# Designing a Minibinder for a Bacterial dUTPase

Our target is a bacterial deoxyuridine 5'-triphosphate nucleotidohydrolase.

Target sequence: MLTLKMKKMRPGAIIPKRATAGSAGLDLCACTEGEVVLKAGKRTVIPTGIAIAIENNETAAFIYARSGLGIKHGISLSNGVGVIDSDYRGEICVGLINTSNEDYAIQPGERIAQLVLAPVIPAEPTEVETLDETERGAGGFGSTGR

Starting minibinder: DYEDDSIEELEDVLRRLVPGSELEVYRDGDFAVIMFHFNINGEEYAYFSVGPGDDEEVRRVLRKMIEDVRELARR

Predicted starting complex, target first:
């Protein structure tokens, strides 16, 4: 089993929850004192008031956009996908960009992203002089199959 | 500590350790969910555990939660 530990860092923070039993992620909600207007073509950083802990290095937390915000309002993550390393204990903040031509008002408590936990491989990088031979070899596309 | 305690006994320990906390343990075959919401020294926490887990794994997770609560309470 995997344990996600969560702490409220500020009043008004909302503990992340799944919207449905089948949801891949946990809702991250804006923890702001009032509405924040994200102007057309601009970026902002929205605090969630939440810190998390994952007590191994084989799991990472990822921040994904909400499809509704992206599709309907052109609001996406400034960095595409956020990566939260297993040793990060600070407040989760969400960078948002408005790719539309209309301003968007972010409300306190609004679901602005989702948190997804996924396994990662903490491989130790090792320099080698040679690589094992394969049928593909050093070729890119089509090198063995013609 | 608590290696021989049943799941129900470990749940009781957590509930007594943090009066007013919310603890749910759900099991369906080899799958388990544990949700634990608690407040220590005015700070709010939520622990969420999910995945494949037999009785031993559920007990291990609950024991870890007990250890964490005691650690947080000492601060």
């Amino acid at each position: 089993m995997l344990t996600l530990k969560m702490k409220k860092m500020r009043p008004g923070a909302i503990i992340p929850k799944r919207a449905t039993a089948g949801s891949a992620g946990l809702d991250l909600c804006a923890c702001t004192e009032g509405e924040v207007v994200l102007k057309a073509g601009k970026r902002t950083v929205i605090p969630t008031g939440i810190a998390i802990a994952i007590e191994n290095n084989e799991t990472a937390a990822f921040i994904y956009a909400r499809s509704g915000l992206g599709i309907k309002h052109g609001i996406s993550l400034s960095n595409g996908v956020g990566v939260i390393d297993s040793d990060y204990r600070g407040e989760i903040c969400v960078g948002l960009i408005n790719t539309s031509n209309e301003d968007y008002a972010i409300q306190p408590g609004e679901r602005i992203a989702q948190l997804v936990l996924a396994p990662v491989i903490p491989a130790e990088p090792t320099e080698v002089e040679t690589l094992d031979e394969t049928e593909r070899g050093a070729g890119g596309f089509g090198s063995t199959g013609r | 500590d608590y290696e021989d305690d049943s799941i129900e006994e470990l749940e009781d320990v957590l509930r007594r350790l943090v009066p007013g906390s919310e603890l749910e343990v759900y099991r369906d075959g080899d799958f388990a969910v544990i949700m634990f919401h608690f407040n220590i020294n005015g700070e709010e926490y939520a622990y969420f555990s999910v995945g494949p887990g037999d009785d031993e794994e559920v007990r291990r997770v609950l024991r870890k939660m007990i250890e964490d609560v005691r650690e947080l309470a000492r601060r």

Every structure and binding outcome here is computed, and none comes from an assay.

## The strand beside the target's lysines

We begin with the binder replacements E44D/Y47A/G53W/D68Y. On the binder's third strand, E44 forms a salt bridge with target K8, and Y47 rests against target T3 and K5. G53, in a loop, grazes target M1, while D68, on the second helix, pairs with target K5.

The variant is a poorer predicted binder, so the starting design remains our baseline. Both salt bridges disappear, A47 scarcely reaches the target, and W53 finds no lasting partner. Lost charge pairing and lost packing could each contribute.

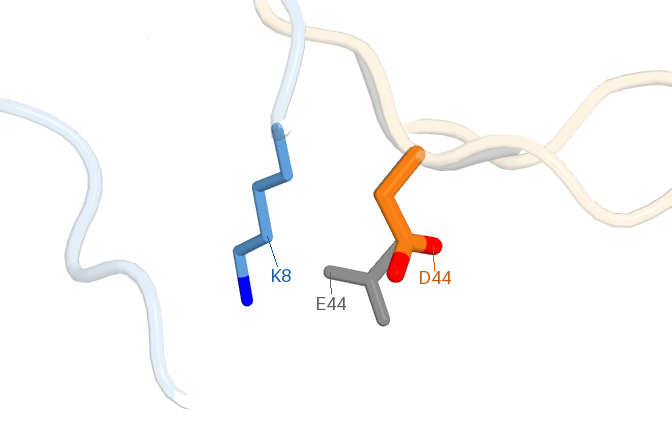
E44D beside target K8, with the old side chain in gray, the new one in orange and the target in blue. Only one of the repeated predictions is pictured each time, with dashes for its possible hydrogen bonds; the text follows the consensus of the predictions, so the two can differ.

Next comes N41R/E43D. N41 sits in a loop with no stable target contact, and E43, on the third strand, lies against target K7 and forms a salt bridge with it.

The calculation favors this pair, and it becomes the baseline. D43 keeps the bridge, while R41 still has no target partner. Elsewhere, binder S49 gains a hydrogen bond to the backbone of target L2 as binder V50 loses one, and some packing shifts. These contacts offer no clear explanation for the gain.

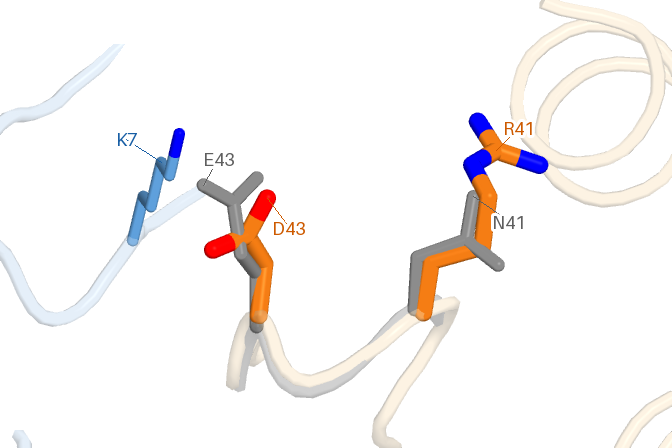
N41R/E43D, shown with target K7.

Now consider D28H/H37V/D43Q/A46V. D28, on the first strand, brushes target A21, and H37, on the second, touches target I15. D43 pairs with target K7, while A46 shares a backbone hydrogen bond with target M6 and nestles against M6 and I15.

Predicted affinity is far lower, and the binder can no longer be placed reliably. Glutamine removes a charge and valine may crowd a snug site, but we have no trustworthy contacts to check either idea against.

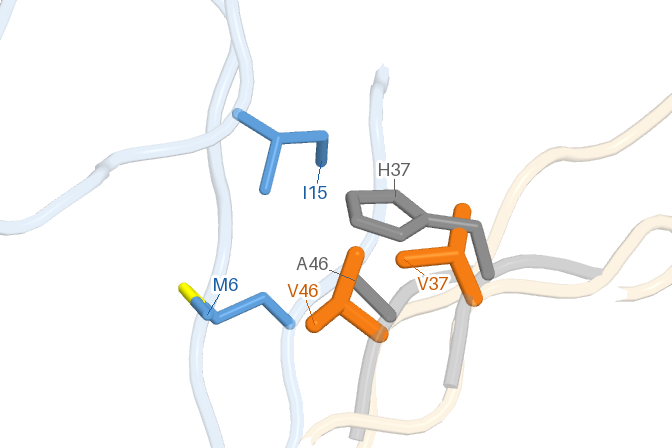
H37V/A46V near target M6 and I15.

With E44W/Y47F/S49I, we stay on the third strand. E44 pairs with target K8, Y47 leans on target K5, and S49 touches target T3 while bonding to the backbone of target L2.

This is computed to be strongly unfavorable, again without a dependable bound arrangement. The replacements strip a carboxylate and two hydroxyls from the strand, so lost polar interactions are a plausible cause, as is added bulk.

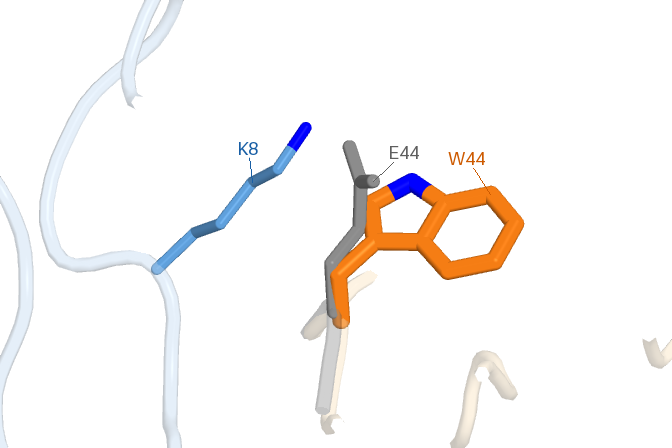
E44W beside target K8, with the variant laid onto the baseline's pose.

## Around the target's N-terminus

Take D28M/A32M/A46I/V61H. D28 skims target A21, and A46 fits against target M6 and I15. A32, on the second strand, and V61, on the second helix, both touch target M1.

The modelled interaction gets much weaker. Yet H61 adds hydrogen bonds to target M1 and T3, and I46 keeps alanine's partners. Nearby, binder F48 loses its contact with target M6 and I15. Both variants with a branched residue at 46 fare badly, which suggests limited room there, though neither isolates that replacement.

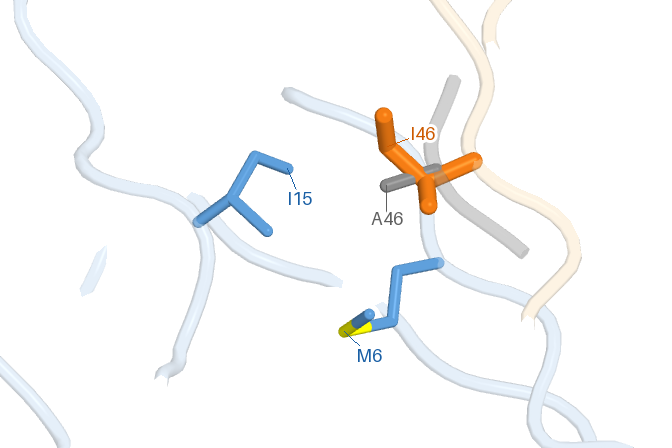
A46I against target M6 and I15.

In Y45W/V50A/G51M/V58L, we replace Y45, which lies along target K7, and three residues with only glancing contacts. V50 is near target M1, L2 and R18, and G51 and V58 are near that same M1.

The calculation heavily disfavors this variant and gives no reliable placement for it. Larger side chains at 45 and 51 might disturb how the strand sits, but that remains a guess.

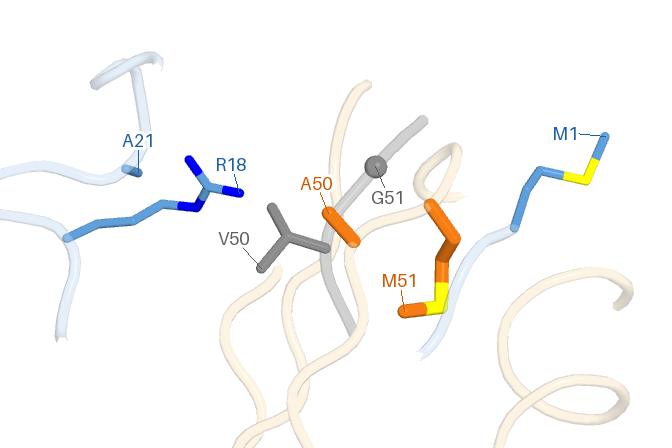
V50A/G51M with target M1, R18 and A21.

What about F48L/V50E/V58I/M65H? F48 makes a backbone hydrogen bond with target L4 and sets its ring against target M6 and I15. V50 only grazes target M1, L2 and R18. On the helix, V58 and M65 just reach target M1 and T3, respectively.

Predicted affinity is higher, and we carry all four replacements forward. E50 forms a salt bridge with target R18 and a backbone hydrogen bond with target L2. L48 keeps its backbone bond and meets target L26, while H65 settles against target T3. Giving the arginine an acidic partner is an attractive explanation, although the replacements must share the credit.

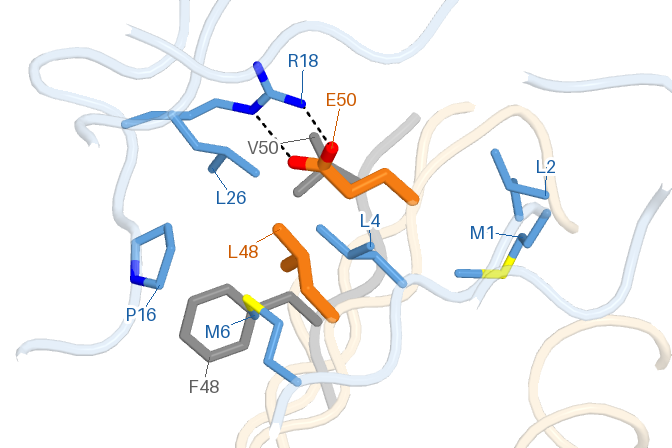
F48L/V50E among target L2, L4, M6, R18 and L26.

## Side chains along the paired strands

From this baseline we try L48V/V61L. L48 contacts target L26 and bonds to the backbone of target L4, and V61 touches target M1.

The modelled interaction gets weaker. V48 retains the backbone bond but touches target M6 instead of L26, and L61 still meets M1. Shorter, branched valine may fit this hydrophobic patch less well, or the extra bulk at 61 may be unwelcome.

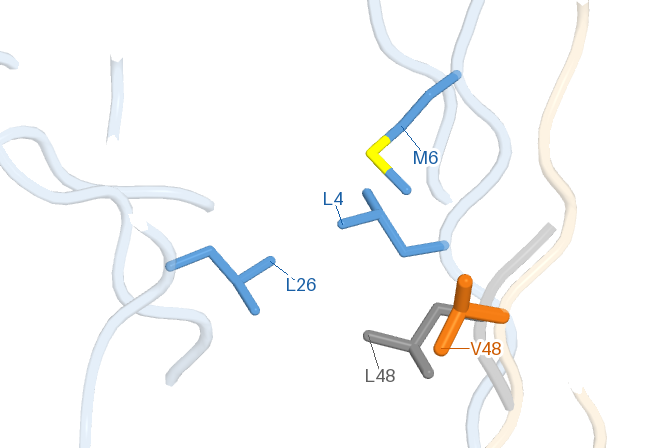
L48V with target L4, M6 and L26.

D43N/L48H/V61T changes those same residues beside target L26 and M1, along with the aspartate that pairs with target K7.

This variant is disfavored by the calculation. N43 still touches the lysine but cannot form a salt bridge, H48 trades target L26 for M6, and T61 hardly reaches M1. A missing charge and more polar side chains at greasy sites are both reasonable suspects.

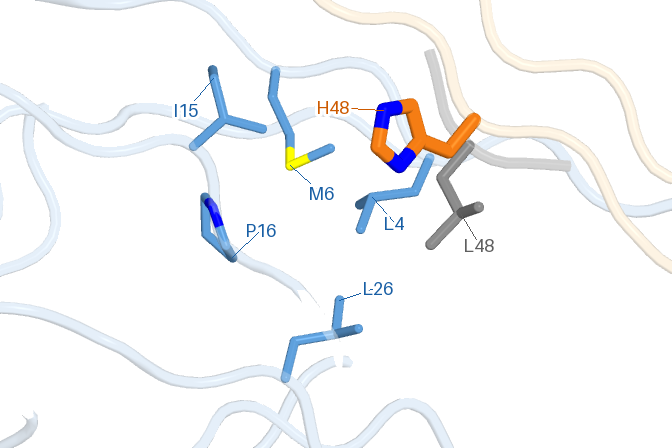
L48H among target L4, M6, I15 and L26.

Now look at D43P/E50S. These two acids sit toward opposite ends of the third strand, paired with target K7 and R18.

Predicted affinity is lower. P43 still rests on K7 and S50 keeps the backbone bond to target L2, but both salt bridges are gone. That suggests the charges add something beyond strand pairing, though proline may also strain the strand.

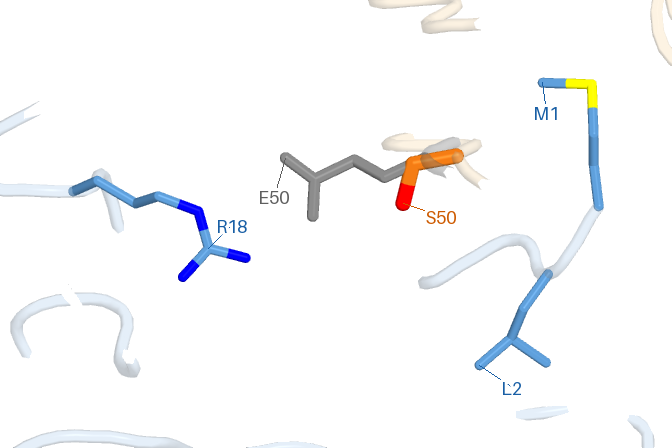
E50S near target M1, L2 and R18.

We turn to E44G/Y47I/E57I. E44 holds target K8 through both backbone and side chain, and Y47 lies against target K5. From the helix, E57 touches target M1 and hydrogen-bonds to its backbone.

The result is a much poorer predicted binder. G44 keeps only the backbone bond, while I47 still meets K5. I57 touches M1 without a hydrogen bond, and binder V61 loses its hold on that methionine. The interface probably suffers at both ends, with glycine perhaps loosening the strand too.

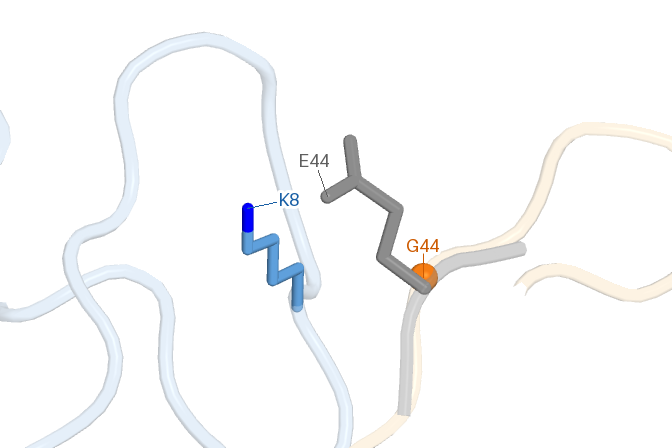
E44G beside target K8.

Y47N/L48W changes neighbors in the middle of the strand, where Y47 contacts target K5 and L48 contacts target L26.

The pair is computed to be highly unfavorable. N47 still reaches K5. W48 keeps the backbone bond to target L4 but, for all its size, finds no steady packing, and binder H37 loses contact with target I15. Tryptophan may be too large here, and asparagine is generally a poorer strand former than tyrosine.

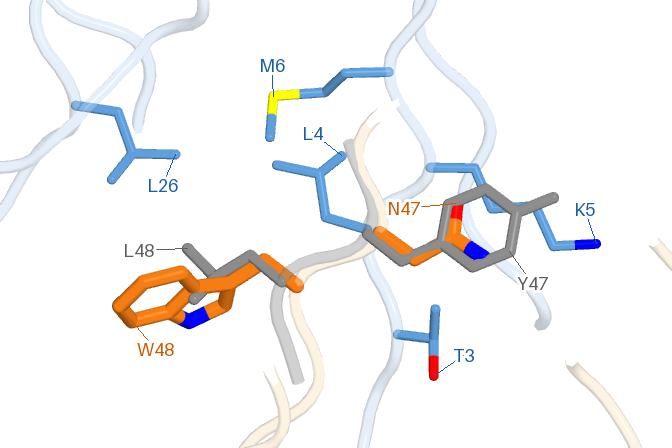
Y47N/L48W with target T3, L4, K5, M6 and L26.

## The two ends of the interface

Our next variant is V33Q/S49Q/P52F/E57I. V33 and P52 make only faint contact with target M1. S49 touches and hydrogen-bonds to target T3, and E57 bonds to the backbone of target M1.

Predicted affinity is much lower. Q49 keeps a bond to T3 and reaches M1, but I57 cannot make glutamate's hydrogen bond, and binder A32 and V61 both lose their packing against M1. As in the earlier variant containing E57I, a disturbed seat for this methionine is a likely contributor.

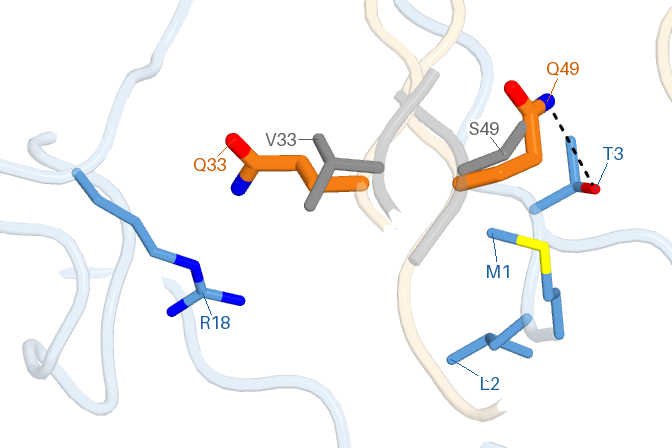
V33Q/S49Q near target M1, L2, T3 and R18.

Then we have D1S/Y26E/E44Y. Binder D1 and Y26 have no persistent target contact. E44 lies against target K8, making a backbone hydrogen bond and a salt bridge.

The modelled interaction gets stronger, and this becomes our baseline. Y44 gives up the salt bridge but keeps the backbone bond and packing with K8, and it also reaches target I15. A ring spanning the lysine's aliphatic stem and the isoleucine may more than repay the lost charge. S1 and E26 make no stable target contact, though an indirect contribution is possible.

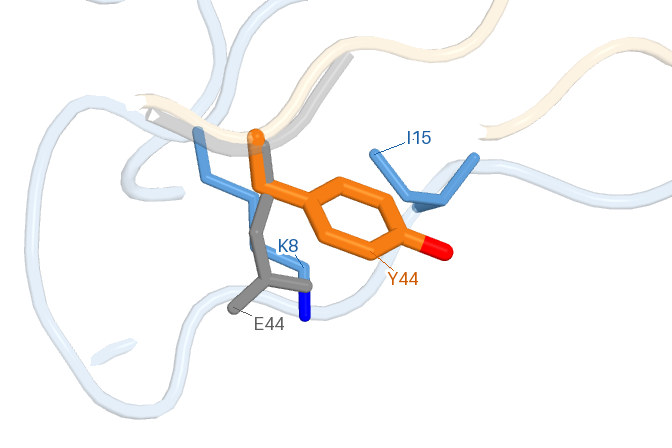
E44Y with target K8 and I15.

Consider L48V/E50K/E57K/R60H. In this baseline, L48's only steady contact is its backbone bond to target L4. E50 pairs with target R18, E57 bonds to target M1, and R60 just brushes that methionine.

The calculation strongly disfavors the combination. The strand's backbone bonds survive and V48 touches target M6, but K50 puts a positive charge beside R18, and K57 all but loses M1. Reversing these charges probably turns attraction into repulsion.

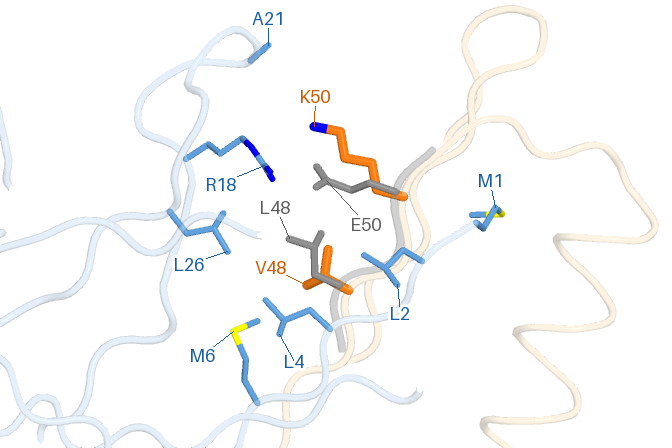
L48V/E50K among target L2, L4, M6 and R18.

## The patch near target L4 and R18

L48Q/E50M replaces the leucine opposite target L4 and the glutamate that pairs with target R18.

We get a poorer predicted binder. Both backbone bonds remain, Q48 touches target M6, and binder Y47 gains contact with target T3, but M50 has no salt bridge. Serine, lysine and methionine at 50 all appear in disfavored variants, which supports a role for the acid, although none is tested alone.

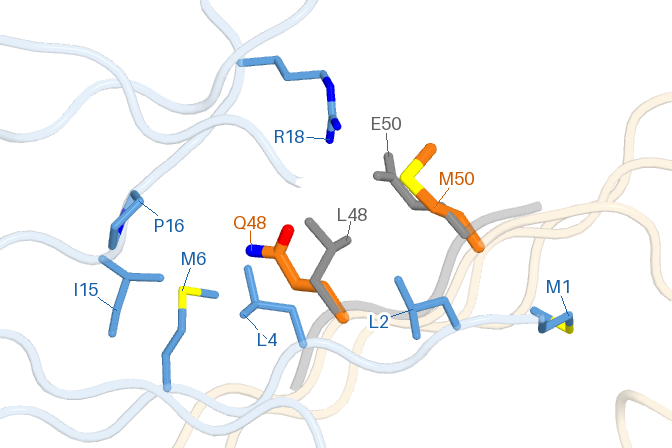
L48Q/E50M with target L2, L4, M6 and R18.

In A32G/L48Y/H65N, the outgoing A32 touches target M1, L48 bonds to the backbone of target L4, and H65 by now only skims target T3.

This is computed to be unfavorable. G32 barely reaches M1, N65 has no stable target partner, and Y48 keeps the backbone bond without adding packing. The variant seems to surrender small contacts and get nothing back from the larger ring.

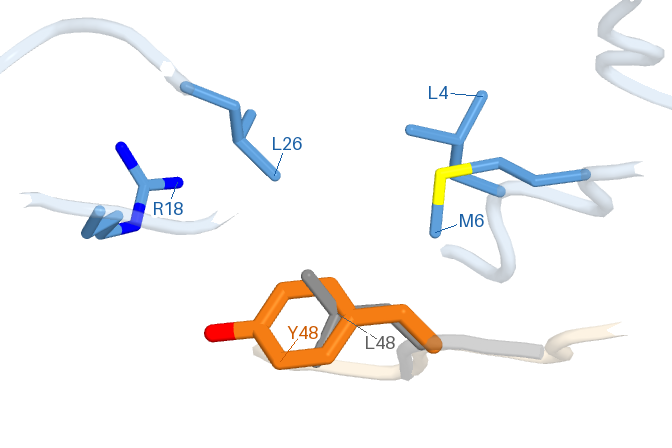
L48Y near target L4, M6, R18 and L26.

Now take L48M/S49H/R60W. L48 pairs with the backbone of target L4, S49 hydrogen-bonds to target T3, and R60 lies at the fringe of target M1.

The modelled interaction gets far weaker, even though new contacts appear. M48 meets target L4 and L26, H49 hydrogen-bonds to target L2 and T3, and both H49 and W60 touch M1. Meanwhile, binder A32 and I34 lose that methionine, and binder E57 loses its hydrogen bond to it. The bulky newcomers may be pushing M1 out of a better seat.

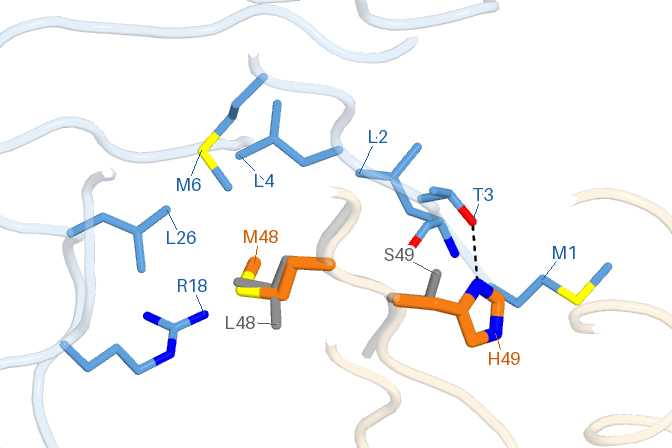
L48M/S49H among target M1, L2, T3, L4 and L26.

## The interface as a whole

The best design is the baseline reached with D1S/Y26E/E44Y, which also carries N41R/E43D and F48L/V50E/V58I/M65H. It is a far better predicted binder than the starting design, and its interface is modelled with confidence.

Final sequence: SYEDDSIEELEDVLRRLVPGSELEVERDGDFAVIMFHFNIRGDYYAYLSEGPGDDEEIRRVLRKHIEDVRELARR

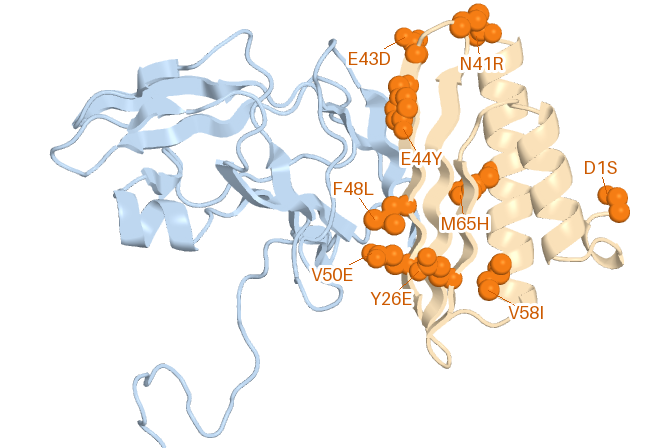
The whole final complex, with the target in pale blue, the binder in pale orange and side chains that differ from the start as orange spheres.

So what does this target want? Because the replacements come in groups, our answers for single positions are inferences. The predictions favor a binder strand running along the target's N-terminal strand, with backbone hydrogen bonds from binder 44, 46, 48 and 50 to target K8, M6, L4 and L2. They also favor acids facing this basic surface: binder D43 for target K7, E50 for target R18 and D68 for target K5. At binder 44, a tyrosine covering target K8 and I15 can stand in for the acid.

Within the binder's strand, the favored pattern is a small alanine at 46, a medium-sized leucine at 48, and a small, hydrogen-bonding serine at 49, with tyrosines at 45 and 47 against target K7 and K5. Target M1 appears best held by binder A32, I34 and V61, with E57 bonding to its backbone.

The predictions argue against removing or reversing the acids at 43, 50 and 57, adding bulk at 46 or 49, and putting aromatic, polar or shorter side chains at 48. They also caution against gaining new contacts at the expense of those already surrounding target M1.